# Side-chain substitutions in a minibinder against ClpS

The target was the ATP-dependent Clp protease adapter protein ClpS from Fastidiosibacteraceae, one of a family of adapters that deliver substrates to the ClpAP protease.

Target sequence: MLDLDIELTQHTKTAFQQPMTEQSGALMRNVYVLNDDFTPMEFVLELMQNIFKLHAQKAEKVTMEAHYKGKALCGKYAKDLAETMACKAMEIAQKAGHPLMLITSKA

Starting design, a minibinder of 71 residues: DDAAKYFHPEEMSDTFAERAFEFMVDFILARAGSPAARKTARKLRKFLRKLRKANPALYRRFMRELRRKLA

Modelled complex:
Amino acid sequence: MLDLDIELTQHTKTAFQQPMTEQSGALMRNVYVLNDDFTPMEFVLELMQNIFKLHAQKAEKVTMEAHYKGKALCGKYAKDLAETMACKAMEIAQKAGHPLMLITSKA
Amino acid sequence: DDAAKYFHPEEMSDTFAERAFEFMVDFILARAGSPAARKTARKLRKFLRKLRKANPALYRRFMRELRRKLA
């Protein structure tokens, strides 16, 4: 567990500096954040910026879309990375006491 | 607002499905009785219903674990 978390954190930072949006794998996945009516919008906004590296204006649009439409696209990644990022976001939300869920789906 | 309609277990790895299951169960138990826990329990039930069709073996494992945690 600890070794995996350390390796994943370092790998994730490298992936953000590398071709996260340039991956051309056939197994690309969308990551969506889902509305739950209990997670504060400010928390979702910061999560979009800090985990998914969306600029403030885009992060606000994603946050609003999830709130009003039920889900919003956070980003597109290869399958393993998409699942890793969704899990990381949910872990952060759970530690903060929020029931926020994220999912992956075929792009 | 039924976000549970977006669960697609047939597109998830077993590992991701297990993590999603664990997040929902842990939240329900940690916040038992709250409105958020009740809504999360509804999401979990829908997730499990879809999982039963998509991956019956994994569904049976998760149901066994859920019964153990509720005992």
């Amino acid at each position: 567990m600890l070794d995996l978390d350390i390796e994943l954190t370092q790998h994730t930072k490298t992936a953000f500096q590398q071709p996260m949006t340039e991956q051309s794998g056939a197994l690309m996945r969308n990551v969506y954040v889902l509305n739950d009516d209990f997670t504060p919008m400010e928390f979702v906004l910061e999560l979009m910026q800090n985990i998914f590296k969306l600029h403030a204006q885009k992060a606000e649009k994603v946050t609003m879309e999830a709130h009003y439409k039920g889900k919003a696209l956070c980003g597109k990644y290869a399958k393993d990375l998409a699942e890793t990022m969704a899990c990381k976001a949910m872990e952060i939300a759970q530690k903060a006491g929020h029931p926020l869920m994220l999912i992956t789906s075929k792009a | 607002d039924d976000a549970a309609k977006y669960f697609h277990p047939e597109e998830m790895s077993d590992t991701f499905a297990e993590r999603a299951f664990e997040f929902m169960v842990d939240f329900i138990l940690a916040r038992a009785g709250s409105p958020a826990a009740r809504k999360t329990a509804r999401k979990l039930r829908k997730f499990l219903r879809k999982l039963r069709k998509a991956n019956p073996a994994l569904y049976r494992r998760f149901m066994r674990e859920l019964r153990r945690k509720l005992a």

The site spanned a target helix bearing E83, A86, C87, M90, E91 and Q94, the following loop from G97 to P99, a strand from M101 to K106, and a patch around L34, D37 and F38. Every structure and binding outcome described here came from computation, and nothing was measured.

In the starting design, binder helix 1 laid F16, R19 and F23 along the target helix, M24 on target M101, and F27 on target H98 and P99. The binder's N-terminal loop reached the target strands and hydrogen-bonded to target E83 through S13. On binder helix 2, P35, A36 and K39 gathered around target F38.

## 1. A3L, A20E and F23L

The first round combined A3L, A20E and F23L, and predicted affinity fell sharply. In the N-terminal loop, L3 lost the contact that alanine had made with target L34. On helix 1, A20 had only grazed target M101, whereas E20 lay against target M90, and L23 kept the phenylalanine's partners, target M90, E91 and Q94. The binder also shifted on the target. A carboxylate beside a nonpolar methionine may have been costly, but the three effects could not be separated.

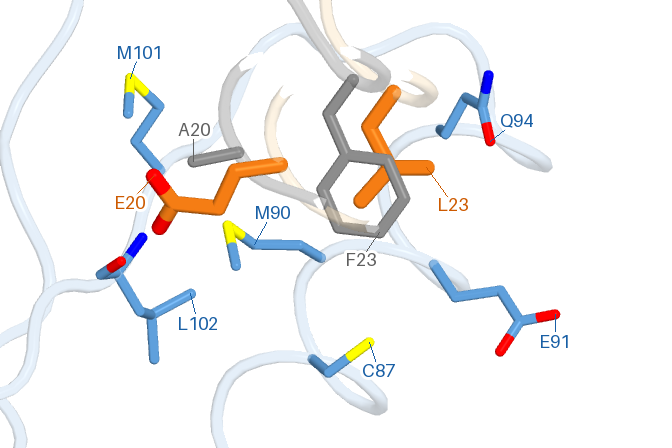
F23L and A20E near target M90, E91, Q94 and M101, with old side chains in gray, new ones in orange and target residues in blue. These views use one predicted model apiece and draw its polar contacts as dashes; the description keeps to bonds found in a majority of the models.

## 2. F23N

F23N alone was predicted to diminish binding greatly. The ring of binder F23 had covered target M90, E91 and Q94, and with asparagine in its place the binder could not be positioned reliably. A small amide probably left too little nonpolar surface against the target helix in this design.

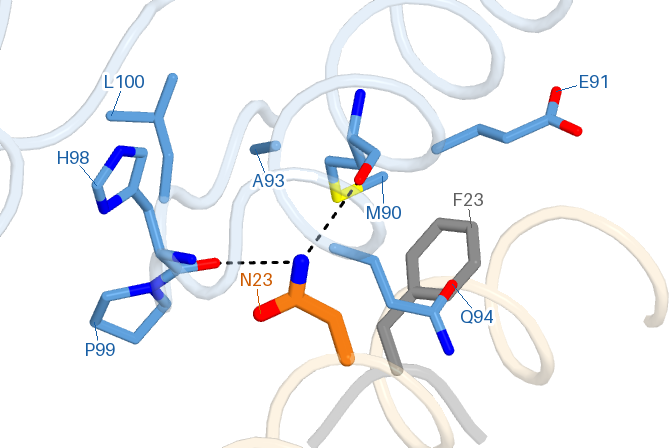
F23N with target M90, E91, Q94, H98 and P99.

## 3. F27M

With F27M, farther along helix 1, predicted affinity fell. Phenylalanine had rested on target H98 and P99, while methionine reached only P99. Binder F23 also left target E91 and picked up P99, L100 and M101. A flat ring seems to cover this target loop better than a narrow, flexible chain.

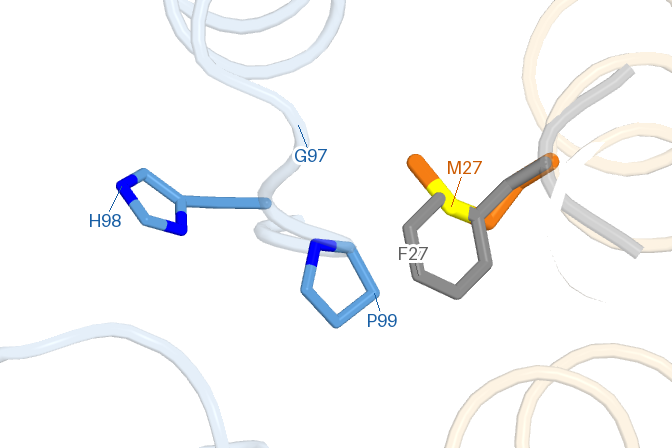
F27M beside target G97, H98 and P99.

## 4. E22A

The substitution E22A left predicted affinity about the same. Neither residue at this helix 1 position made a lasting contact with the target. Binder F7 lost target M101 and binder F16 lost target I103 at no evident cost, and the starting design remained the incumbent.

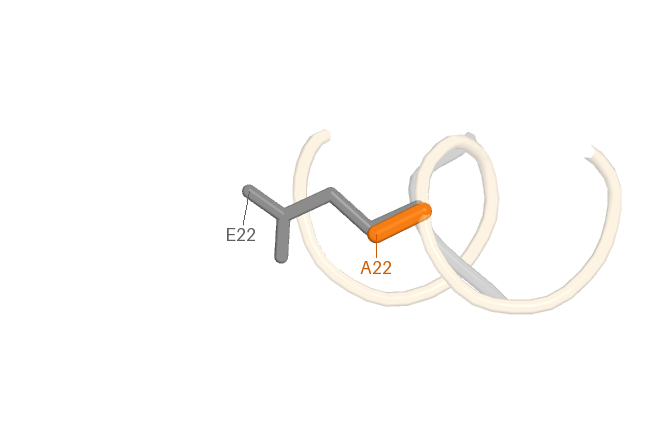
E22A, with no target residue near enough to be drawn.

## 5. A20M, F23N and A32P

Together, A20M, F23N and A32P were predicted to boost binding, and all three were carried forward. Binder M20 reached target M90, N23 retained target M90 and Q94, and loop residue P32, like the alanine before it, stayed off the target. Elsewhere, binder F27 spread onto target Q94 and G97, and binder K43 formed a salt bridge with target D36.

F23N had been very damaging alone, so its effect depended on its companions. Positions 20 and 23 lie about one helical turn apart, and methionine plausibly supplied the nonpolar cover for target M90 that was lost with the ring. Neither A20M nor A32P was tried alone, however, so the gain belonged to the combination.

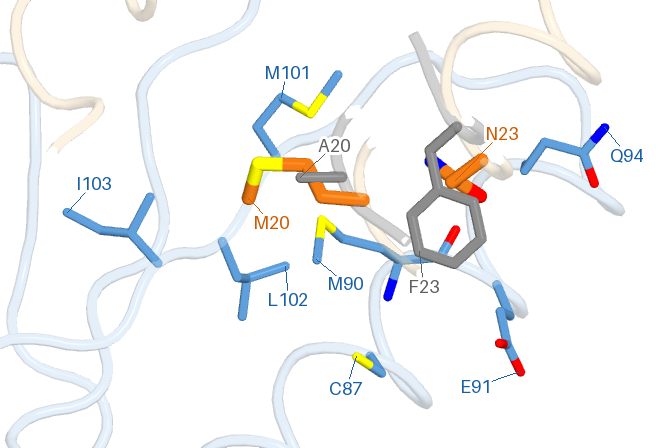
F23N and A20M with target C87, M90, E91, Q94 and M101.

## 6. R31L

Predicted affinity fell below that of the new incumbent with R31L. In the loop after helix 1, arginine had leaned on target G97, whereas leucine found no stable partner. Binder M20 and N23 also lost target M90, and binder F27 lost target Q94. The long polar side chain may suit the exposed backbone around a glycine and help keep the adjoining helix seated.

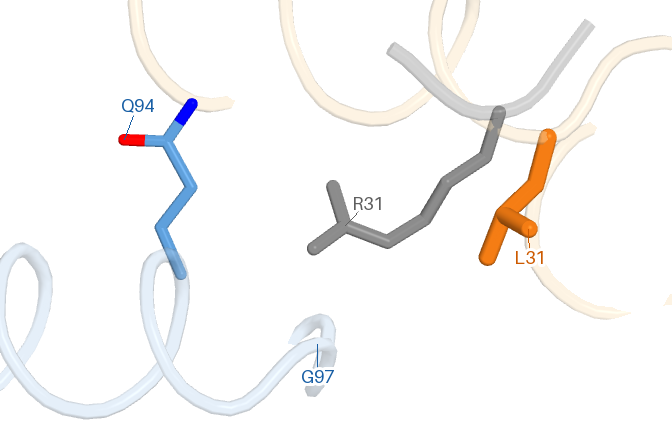
R31L near target Q94 and G97.

## 7. E11V, S13E and K43N

This round introduced E11V, S13E and K43N, which were predicted to diminish binding markedly. Binder V11 gave up target K106, and N43 on helix 2 lost the salt bridge to target D36. Binder S13 had hydrogen-bonded to target E83 through both backbone and side chain; E13 still touched E83 and paired with target K79, but made neither hydrogen bond.

The binder moved, and its K39 salt bridge to target D37 broke as well. One new ion pair apparently could not replace several polar anchors, although no single substitution could be blamed.

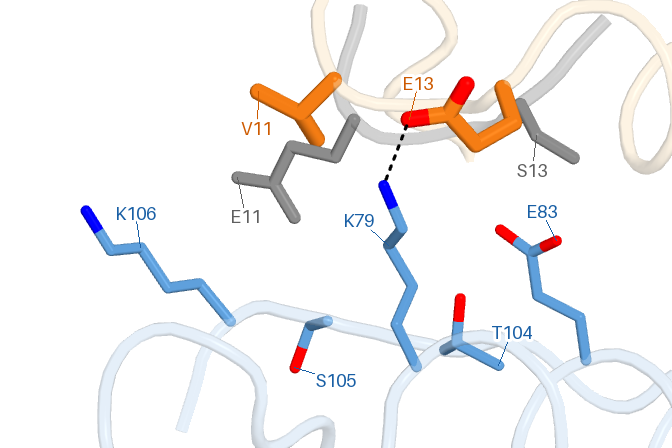
S13E and E11V with target K79, E83 and K106.

## 8. F27L

F27L lowered predicted affinity. The binder's ring had spanned target Q94, G97, H98 and P99, and leucine held only Q94 and P99. Binder N23 also lost its packing on the target helix, and binder K43 its salt bridge. As with methionine, hydrophobicity alone appeared insufficient without the breadth of the ring.

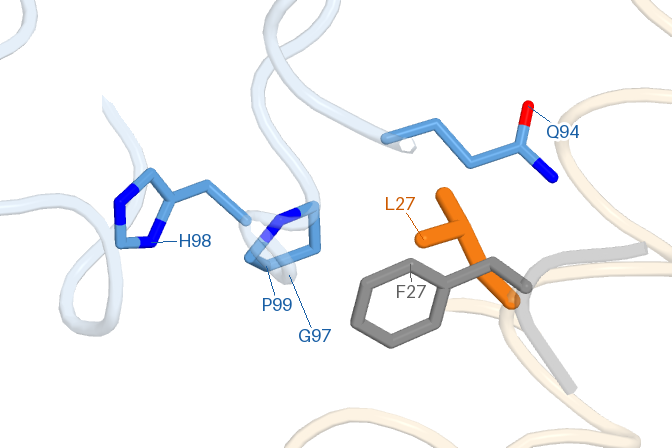
F27L against target Q94, G97, H98 and P99.

## 9. S13H, M20W and F27Q

When S13H, M20W and F27Q were made together, predicted affinity fell steeply. No dependable bound arrangement emerged, so the new contacts were unknown. The substitutions removed the hydroxyl that bonded to target E83, put a bulky indole where methionine had met target M90, and replaced the ring on the target loop with a polar amide. Any of these could have contributed.

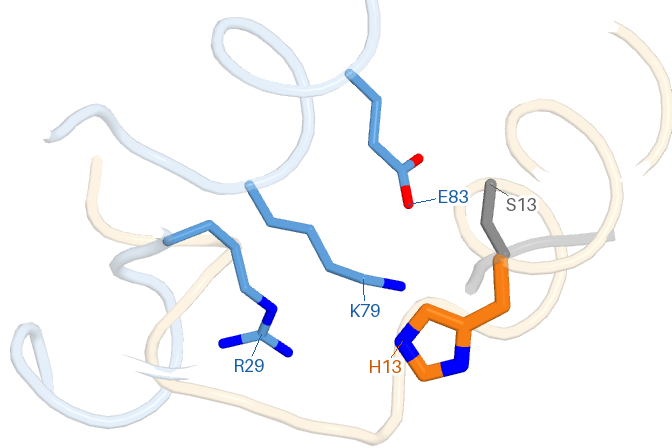
S13H, with the variant laid onto the earlier design's pose, near target R29, K79 and E83.

## 10. F47M

Predicted affinity rose with F47M on helix 2, and this variant became the incumbent. Binder F47 had made no consistent target contact, whereas M47 reached target M101. Binder A3 also came onto M101, while binder F7 lost target I103. The flexible thioether chain may have fitted against the target strand in a way that the rigid ring could not.

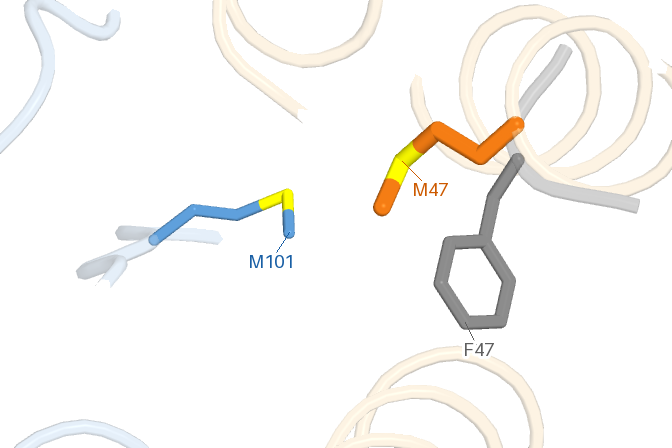
F47M beside target M101.

## 11. N23I

The substitution N23I was predicted to diminish binding severely. In the incumbent, binder N23 hydrogen-bonded to the backbone of target M90 and lay against M90 and Q94; with isoleucine, the complex could not be modelled with confidence. Isoleucine cannot make that side-chain bond, and its β-branch may fit poorly. Since phenylalanine had served here beside A20, the preference probably reflected shape and neighbors more than a general need for polarity.

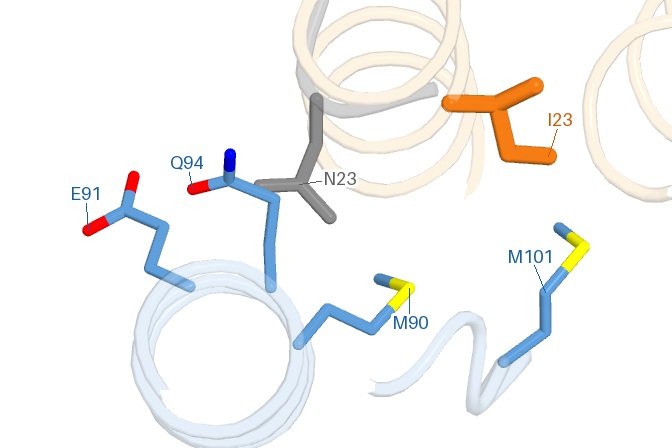
N23I, with the variant laid onto the earlier design's pose, near target M90, E91, Q94 and M101.

## 12. K39R

K39R made no appreciable difference to predicted affinity and was not retained. At this helix 2 position, arginine reproduced both the salt bridge to target D37 and the contact with target F38. A positive charge on a long aliphatic stem seemed sufficient in either form.

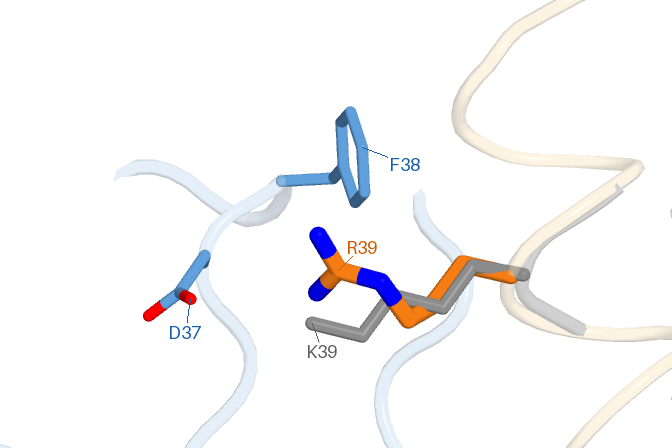
K39R with target D37 and F38.

## 13. T15E

With T15E, predicted affinity held about level, and the incumbent stood. Neither threonine nor glutamate engaged the target from this position early in helix 1, which probably explains why the added charge was tolerated.

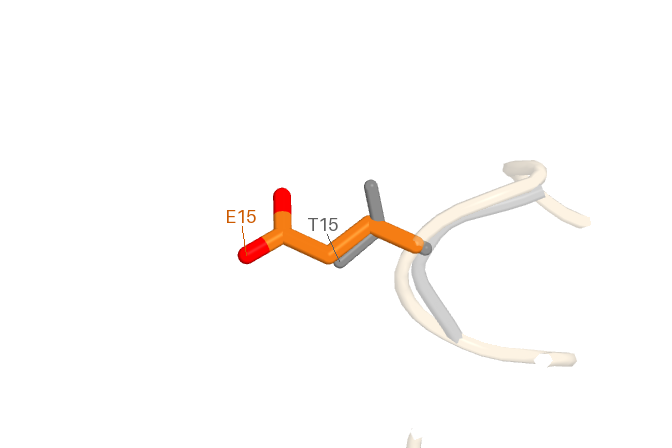
T15E, with no target residue close enough to be shown.

## 14. R19K

Predicted binding was essentially unchanged by R19K, and arginine was kept. On helix 1, lysine preserved the contact with target C87 but not the salt bridge to target E91. That ion pair apparently contributed little, as is common where water competes for charged groups.

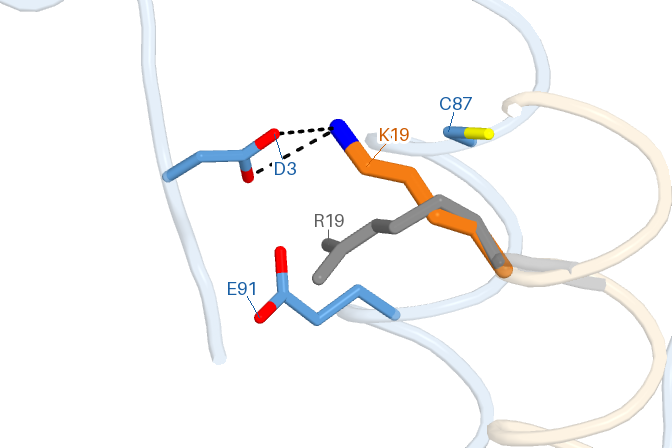
R19K near target C87 and E91.

## 15. F27L

F27L, now made in the incumbent carrying M47, caused a large fall in predicted affinity. Leucine again kept target Q94 and P99 and lost G97 and H98. This time binder R31 also lost its contact with target G97 and its hydrogen bond to the backbone of target Q94. Losses in two backgrounds strengthened the inference that the ring both covers the target loop and steadies nearby binder residues.

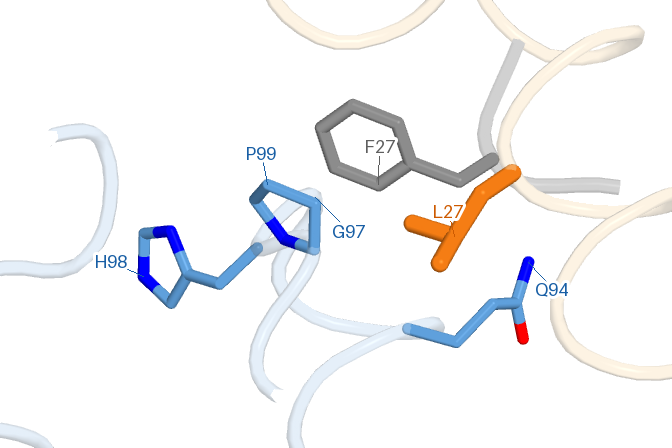
F27L with target Q94, G97, H98 and P99.

## 16. F16H

The helix 1 substitution F16H was predicted to diminish binding. Phenylalanine had sat among target E83, A86, C87, M90 and T104. Histidine hydrogen-bonded to target E83 and the backbone of L102 and touched I103, but lost A86 and M90, while binder E11 let go of target K106. The new hydrogen bonds probably did not repay the cost of burying a polar ring in a largely nonpolar recess.

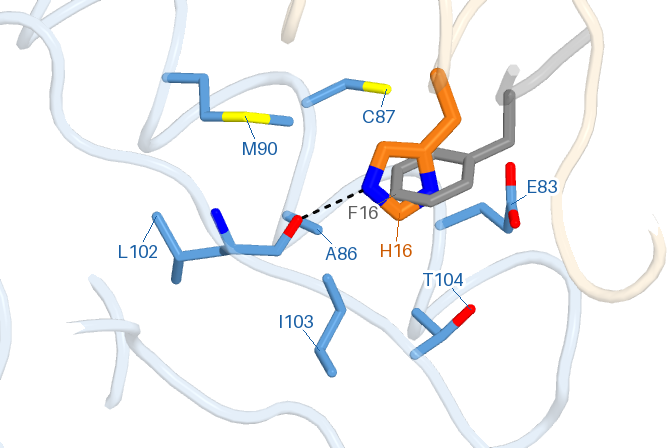
F16H among target E83, A86, C87, M90, L102, I103 and T104.

## 17. Y6H

Y6H left predicted affinity much as it was and was not adopted. In the binder's N-terminal loop, histidine kept tyrosine's contacts with target L34 and K71 and added I103. Unlike position 16, this position accepted a smaller, polar ring, perhaps because it is less enclosed.

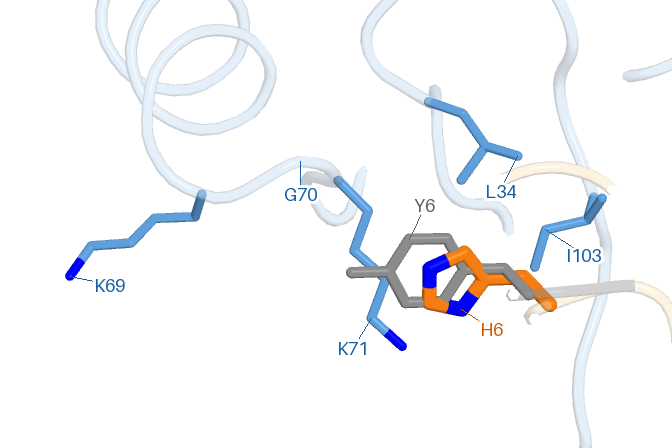
Y6H near target L34, K71 and I103.

## 18. A17V

A17V was predicted to boost binding and was carried forward. Neither alanine nor valine at this helix 1 position made steady contact with the target. Binder N23 gained target E91 and lost its packing on M90, binder E11 lost its hydrogen bond to the backbone of target K106, and binder M47 left target M101. These contacts did not explain the gain; a change in the binder's internal packing is one possibility.

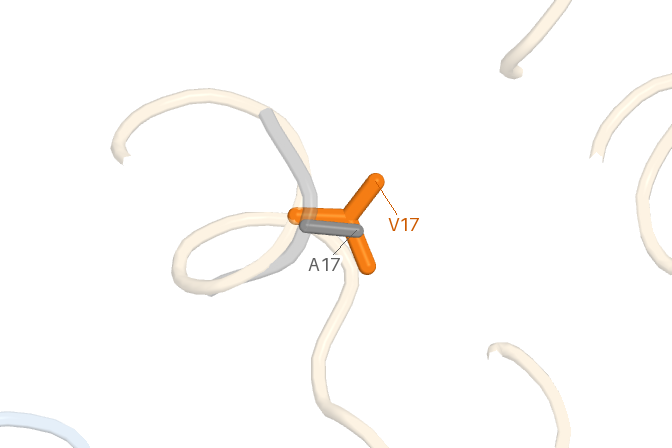
A17V, with no target residue within drawing range.

## The final design

The best design overall came from round 18 and carried A17V, A20M, F23N, A32P and F47M. Its predicted affinity was far above that of the starting design, and its interface was modelled with confidence.

Final sequence: DDAAKYFHPEEMSDTFVERMFENMVDFILARPGSPAARKTARKLRKMLRKLRKANPALYRRFMRELRRKLA

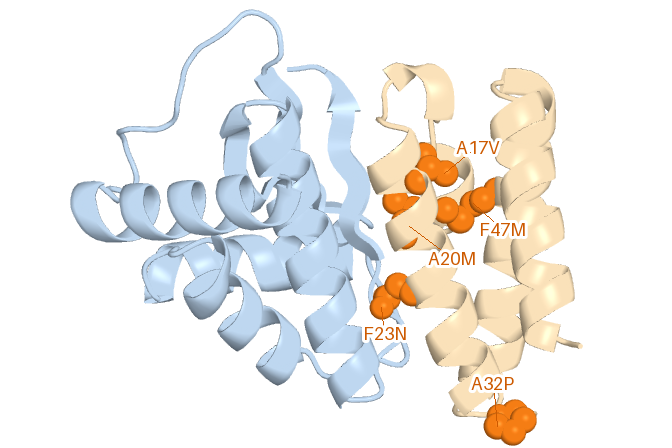
The whole final complex, with the target in pale blue, the binder in pale orange and the side chains that differ from the start as orange spheres.

## What ClpS wants from a binder

The predictions favor a helix with a phenylalanine toward each end: binder F16 against target E83, A86, C87 and M90, and binder F27 across target Q94, G97, H98 and P99. Between them, they favor flexible nonpolar cover for target M90 and M101, supplied by binder M20 and M24, with binder N23 hydrogen-bonding to the M90 backbone. That asparagine was favored only in the company of M20 and P32. Binder M47 and V17 each raised predicted affinity, although neither touched the target steadily in the final model.

Around this core, the favored design kept binder S13 bonded to target E83, an arginine at binder position 31, and a long cation at binder position 39 beside target D37 and F38. Binder positions 6, 15, 19 and 22 tolerated the one substitution tried at each.

The predictions disfavor leucine or methionine at binder position 27, histidine at 16, leucine at 31, and isoleucine in place of N23. Combinations that put glutamate or tryptophan at position 20, or replaced S13, also fared poorly, though the individual causes were unresolved. New hydrogen bonds or salt bridges were not predicted to help when they came at the expense of nonpolar packing or existing anchors.